# Side-chain replacements in a minibinder for a DNA lyase

A tyrosine on a target helix, with an aspartate one turn before it and a histidine one turn after, marks this site on an Actinomycetes DNA-(apurinic or apyrimidinic site) lyase.

Target sequence: MVAASGPDPLRPDADPDRGYARVRRSGKSIAALLMDQKVAAGVGNIFRAEVLFRHRIDPATPGREIDHRTWRVLWDDLVDLMAYAKVHGRIDTVRDEHSPEAQGRPARVDRHGGEVYVYRRADLPCHVCGTPVRSSTLEGRNLYWCPKCQRRKSAPVPDRRNRLDVHGVEPLLSRPVRP

Starting 94-residue minibinder: MKEEVKKEAEKLAKKYGVEISDRVIDIALALNEKLKNVPARLQLRYVVIDARMYGYSPQALVIAHIAVMKERGQDISEFLKLAEKYLEAAKAAQ

In silico complex, binder last:
Amino acid sequence: MVAASGPDPLRPDADPDRGYARVRRSGKSIAALLMDQKVAAGVGNIFRAEVLFRHRIDPATPGREIDHRTWRVLWDDLVDLMAYAKVHGRIDTVRDEHSPEAQGRPARVDRHGGEVYVYRRADLPCHVCGTPVRSSTLEGRNLYWCPKCQRRKSAPVPDRRNRLDVHGVEPLLSRPVRP
Amino acid sequence: MKEEVKKEAEKLAKKYGVEISDRVIDIALALNEKLKNVPARLQLRYVVIDARMYGYSPQALVIAHIAVMKERGQDISEFLKLAEKYLEAAKAAQ
């Protein structure tokens, strides 16, 4: 069983480059690859949709067109999103500047209790640009995305001068204490 | 409790050149309750992740977590060793 499993973002010792080795060779879309347990173990459909939106990645982008820097950006964000969800018992992916409070919009009232950008929000306005969220079926699972926001093959390069404003205080280190 | 936590956090923050806000203290108080039975290594990881998710300094929230543990009488010994290594590494990287 386990010999085929990919790295798990919830494990501190996971090696994201084991997953990237599969991504960089593949003609499948990054959306399909994020649901492949050999690429990243435990990544569910909500996290797939939300991480791709958060970094403006076109979900149809072939894996071999995802550069290593972009993979690591996606991976590090999956680590944060999934760990936060584990600790708090809900999935929250929406940045503060797009929250219901910040935008004067009603909080989500459906089944999961957390705020999301695109997941199960087909035909609703994107929280960033207002374009209706689209959906389709990919390998038996619903895929959600904003067609205006998600036009890139690579994550935006952070402007060092502006990076703090996206998430507040910039993390100084990305290496937690490891076993 | 909060004022004692704030005083303790401010002492540690001065050592590491970090600002501590009231909101960071509030976050640390709530987060500590969720993490009190979690092994120290994972506590550090989750504290750092939470700070990134809220947009605050990971160093500030780590310091606040230490202060909360002290004021709540939690066994701080293993977490403090890990946290000090993290804080020293973060200071060195500045």

All structures and binding effects here are computed and would need confirming by experiment. Each mutant carries replacements in the binder and is compared with the reference, the best design so far, from which it is made.

## L to I at position 42

Would replacing L42, which grazes target P12 from helix 3, with I strengthen the grip?

No, the predicted grip is far weaker, with no reliable pose. So faint a contact does not explain the loss.

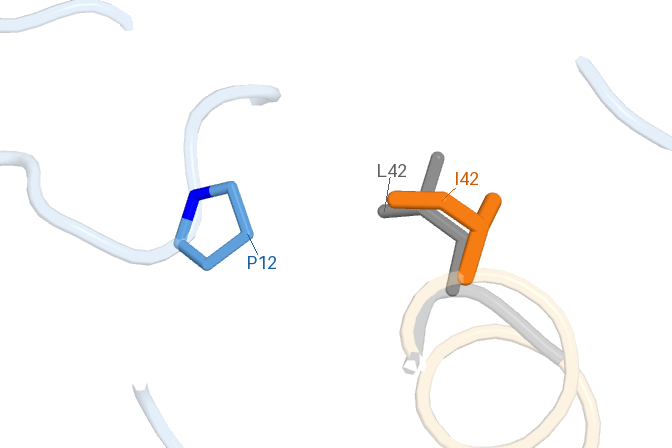
L to I at position 42, overlaid on the reference pose, with the old side chain gray, the new orange and target P12 blue. Dashes in these pictures mark polar contacts in a single prediction; only those that persist from model to model count as bonds in the text.

## K to R at position 34, R to K at position 52

Binder K34 rests against target V87 and H88, while R52 forms a salt bridge with target D80. I'm curious: does swapping these side chains hold the target more firmly?

No, far less firmly in the prediction. No dependable pose emerges, although both charges are preserved, and neither replacement can be singled out.

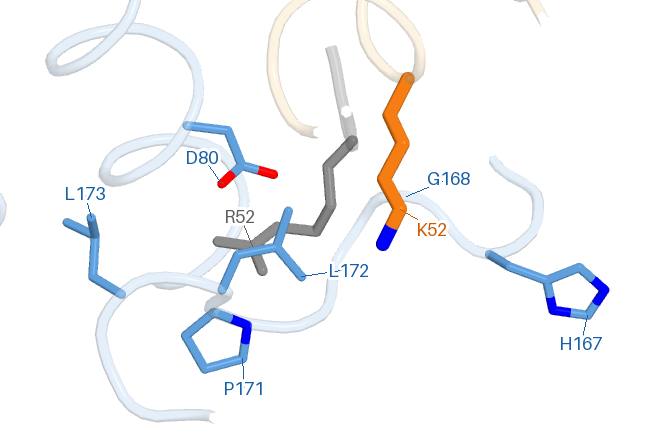
R to K at position 52, with target D80 and L172.

## I to F at position 49, Q to I at position 94

Binder I49 meets target D80 and A83, and Q94 brushes target L172. How does a mutant with F49 and I94 compare?

It is predicted to bind far more weakly, and its placement is uncertain. The ring may crowd the target helix, though its effect is not isolated.

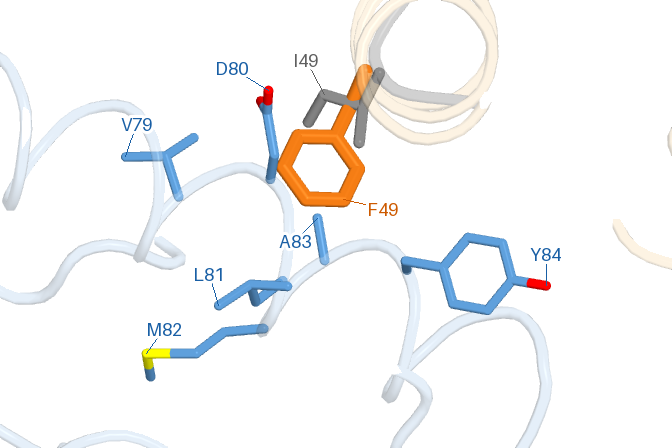
I to F at position 49, overlaid on the reference pose near target D80 and A83.

## Y to L at position 46, D to E at position 50

Binder Y46 covers target A83 and V87, while D50 touches target Y84 and hydrogen-bonds to H88. Would L46 with E50 strengthen binding?

No, predicted binding falls sharply, leaving no trustworthy pose. The lost ring, the longer acid or both could spoil the fit.

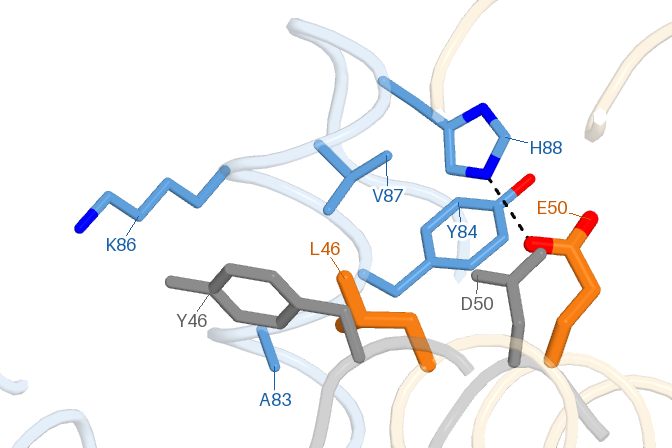
Y to L at position 46 and D to E at position 50, with target A83, Y84, V87 and H88.

## M to R at position 53

Binder M53 nestles among target D80, L81 and Y84. Does R here hold the target more firmly?

No, the modelled hold is far looser and the pose unresolved. Despite the nearby acid, this spot probably needs a nonpolar side chain.

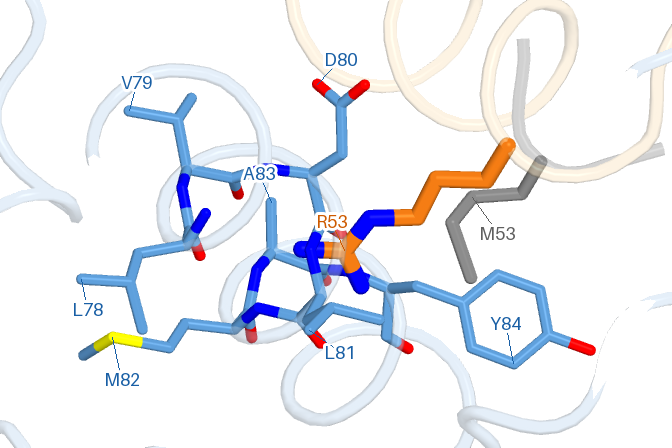
M to R at position 53, overlaid on the reference pose near target D80, L81 and Y84.

## R to P at position 52

How does the mutant bind when P replaces R52, the partner of target D80?

Far more weakly, by prediction, and without a clear pose. Proline cannot form the salt bridge and may also distort helix 3.

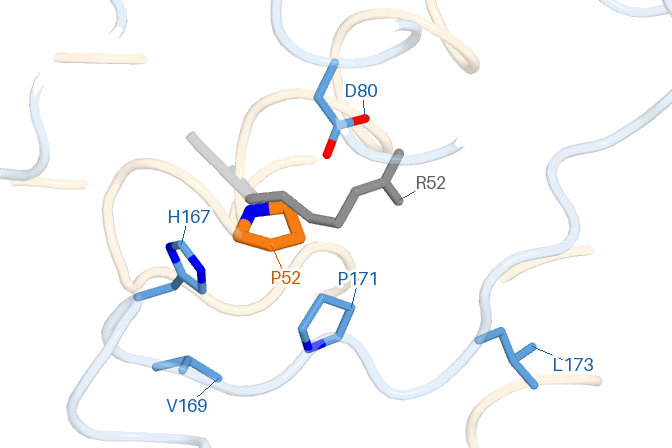
R to P at position 52, overlaid on the reference pose near target D80.

## L to V at position 42

Would V in place of L42, which just reaches target P12, tighten the grip?

No, the computed grip weakens greatly, and no reliable pose results. Both V and I branch next to the backbone, which may suit this helix poorly.

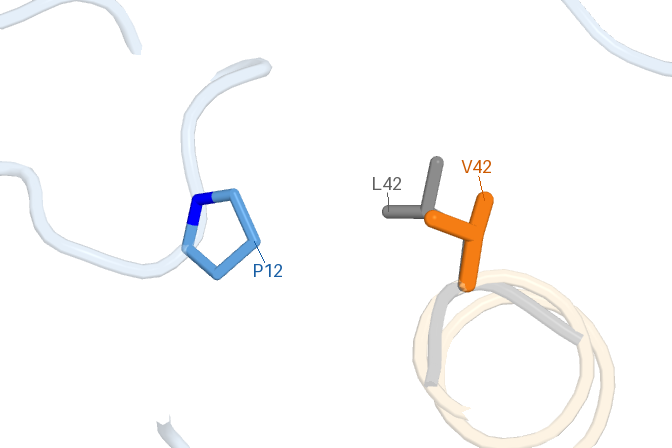
L to V at position 42, overlaid on the reference pose near target P12.

## Y to K at position 54

Binder Y54 leans on target Y84. Does K here leave the target more firmly bound?

Yes, more firmly in the prediction, and this mutant becomes the reference. K54 still meets Y84, and the pose shifts. Its flexible carbon chain may fit along the ring while its charge stays in water.

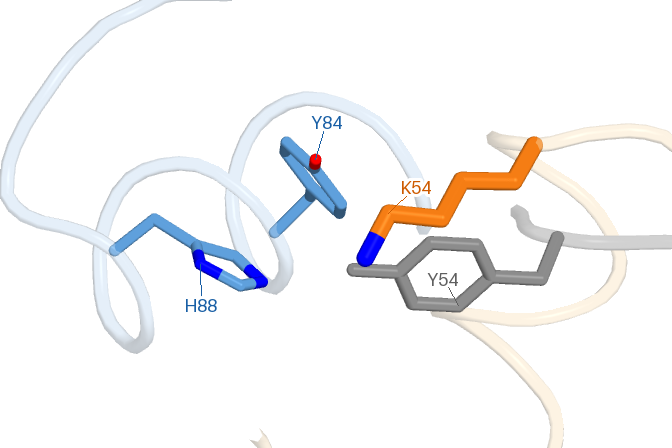
Y to K at position 54, with target Y84 and H88.

## R to D at position 52, Q to F at position 59

Binder R52 pairs with target D80, while Q59 now has no consistent partner. How does a mutant with D52 and F59 compare?

Predicted binding is far weaker, with no credible pose. Repulsion between D52 and target D80 is plausible, but F59 may contribute.

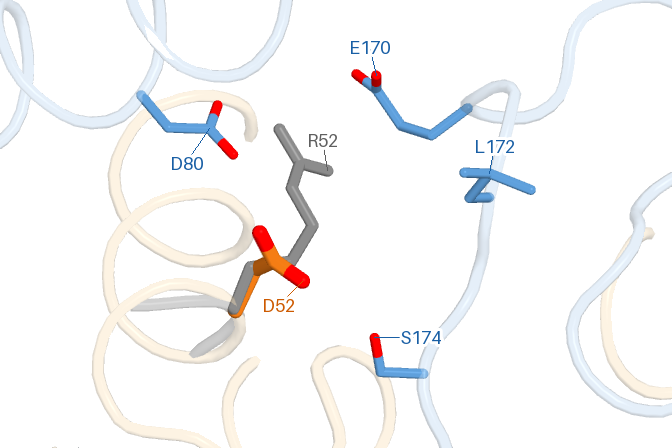
R to D at position 52, overlaid on the reference pose near target D80.

## K to R at position 34

Would replacing only K34, which lies against target V87 and H88, with R strengthen the grip?

No, the predicted grip is far weaker. The binder shifts, and R34 touches H88 and hydrogen-bonds to the V87 backbone. Its broader tip may displace the binder, costing more than the new bond returns.

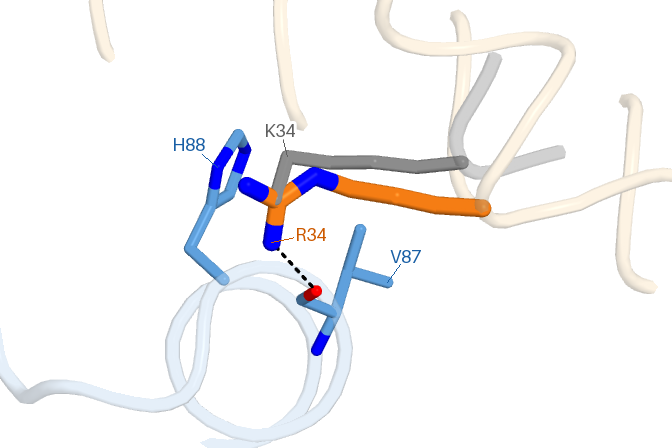
K to R at position 34, with target V87 and H88.

## Y to F at position 56

Y56, in a binder loop, skims target D96. I wonder, does F hold the target more firmly?

Yes, the modelled hold is firmer, and F56 is carried forward. It has no lasting target contact, but binder R41 gains one with target R175, so the benefit of dropping the hydroxyl may be indirect.

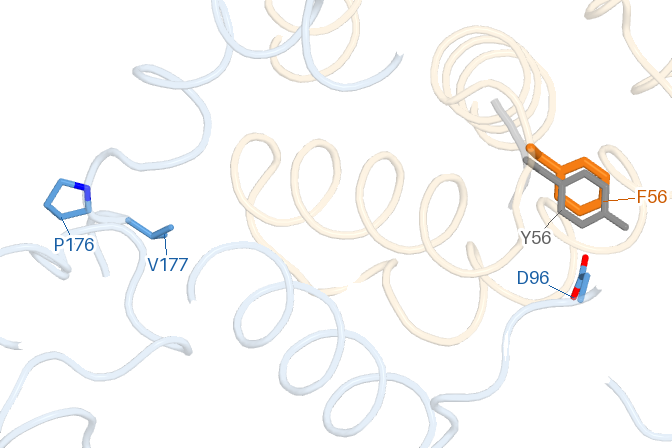
Y to F at position 56, with target D96, P176 and V177.

## L to I at position 42, R to Y at position 52

Binder L42 now contacts target V177, and R52 still pairs with target D80. How does a mutant with I42 and Y52 bind?

It is predicted to bind far more weakly, in no definite pose. Tyrosine cannot supply the salt bridge, but I42 alone harms the starting design, so either could be responsible.

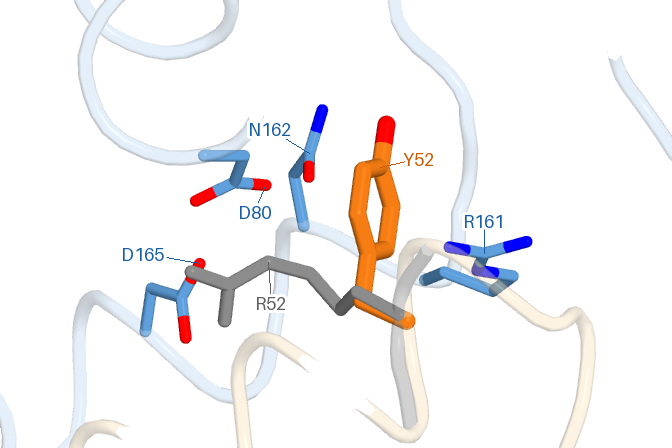
R to Y at position 52, overlaid on the reference pose near target D80.

## I to V at position 49

Would trimming I49, which sits against target D80 and A83, to V strengthen binding?

No, predicted binding stays roughly level, so I49 remains. V49 keeps both contacts and adds target Y84. Binder R45 trades target P12 and L173 for a hydrogen bond to the P9 backbone, and R41 loses its bond to target L172. These changes may cancel.

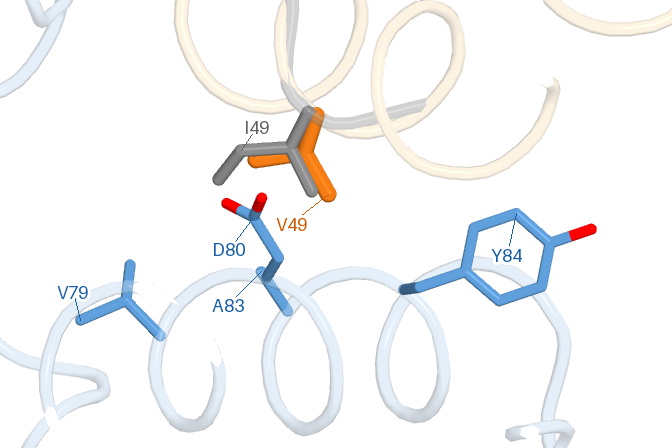
I to V at position 49, with target D80, A83 and Y84.

## L to A at position 44

Binder L44 touches target L173. Does A leave the target more firmly bound?

No, about as firmly in the model, and L44 stays. The contact disappears, the pose moves, and binder R41 releases target L172 and R175. New hydrogen bonds, from K34 to target H88 and from R45 to the target P9 backbone, may compensate.

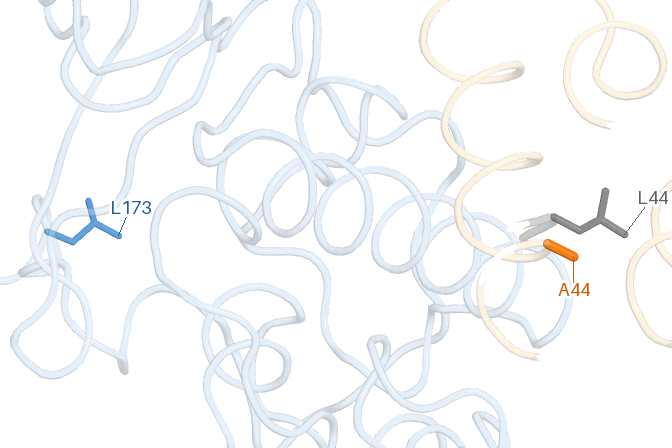
L to A at position 44, with target L173.

## A to I at position 89

A89, on binder helix 5, brushes target H167 and V169. How does the I89 mutant compare?

It is expected to bind much as the reference does and is not kept. The pose shifts, and binder R41 leaves target R175. I89 only grazes V169, so its extra bulk probably buries little.

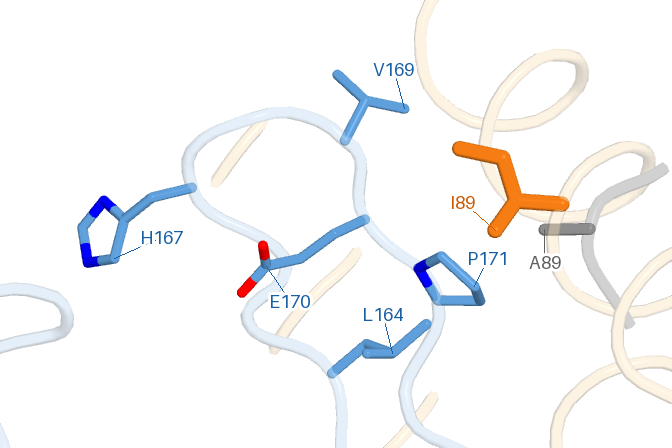
A to I at position 89, with target H167 and V169.

## L to V at position 35, G to N at position 55

Binder L35 presses on target V87, while loop residue G55 has no regular partner. Would V35 with N55 strengthen the grip?

Yes, predicted binding strengthens, and both are kept. V35 retains V87, and N55 lightly touches target D96 and R163. Binder L42 settles against target P12, R45 moves its hydrogen bond from the target backbone at L173 to P9, and R41 loses target R175. Neither replacement can be credited separately.

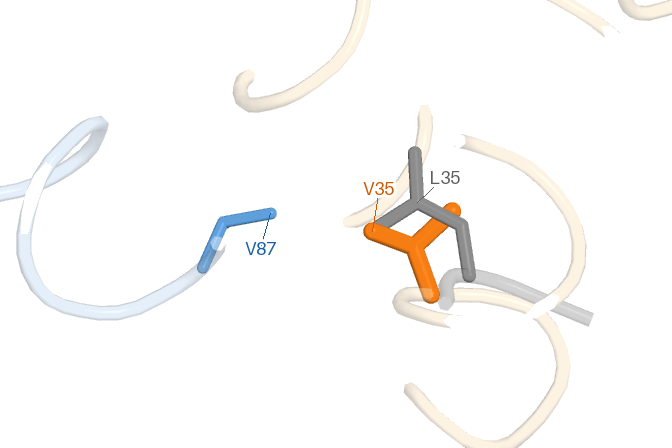
L to V at position 35, with target V87.

## The design with V35, K54, N55 and F56

This mutant is the best overall and is predicted to bind far more tightly than the start.

Its sequence: MKEEVKKEAEKLAKKYGVEISDRVIDIALALNEKVKNVPARLQLRYVVIDARMKNFSPQALVIAHIAVMKERGQDISEFLKLAEKYLEAAKAAQ

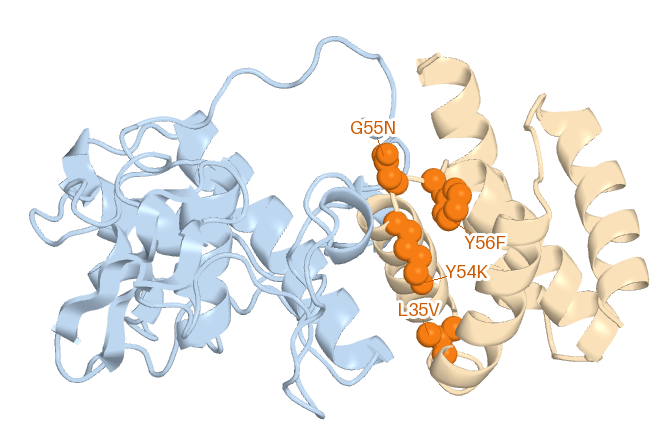
The whole complex, with the target pale blue, the binder pale orange and side chains that differ from the start as orange spheres.

## What does this target want from a binder?

The predictions favor binder helix 3 lying along the target helix from D80 to H88. There, positive R52 pairs with D80, nonpolar M53 meets L81 and Y84, and short, acidic D50 hydrogen-bonds to H88. Aromatic Y46 covers target A83 and V87, compact I or V suits position 49, and K outperforms Y at 54.

At the edges, the favored design sets K34 and V35 against target V87 and L42 against target P12, while R41 and R45 bond to the target backbone. F is preferred to Y at binder position 56.

The predictions disfavor I or V at binder position 42, R at 34 or 53, and P at 52. Every other mutant lacking R52 also fares badly, as do those with F49 or with L46 and E50, though these warnings rest on paired replacements.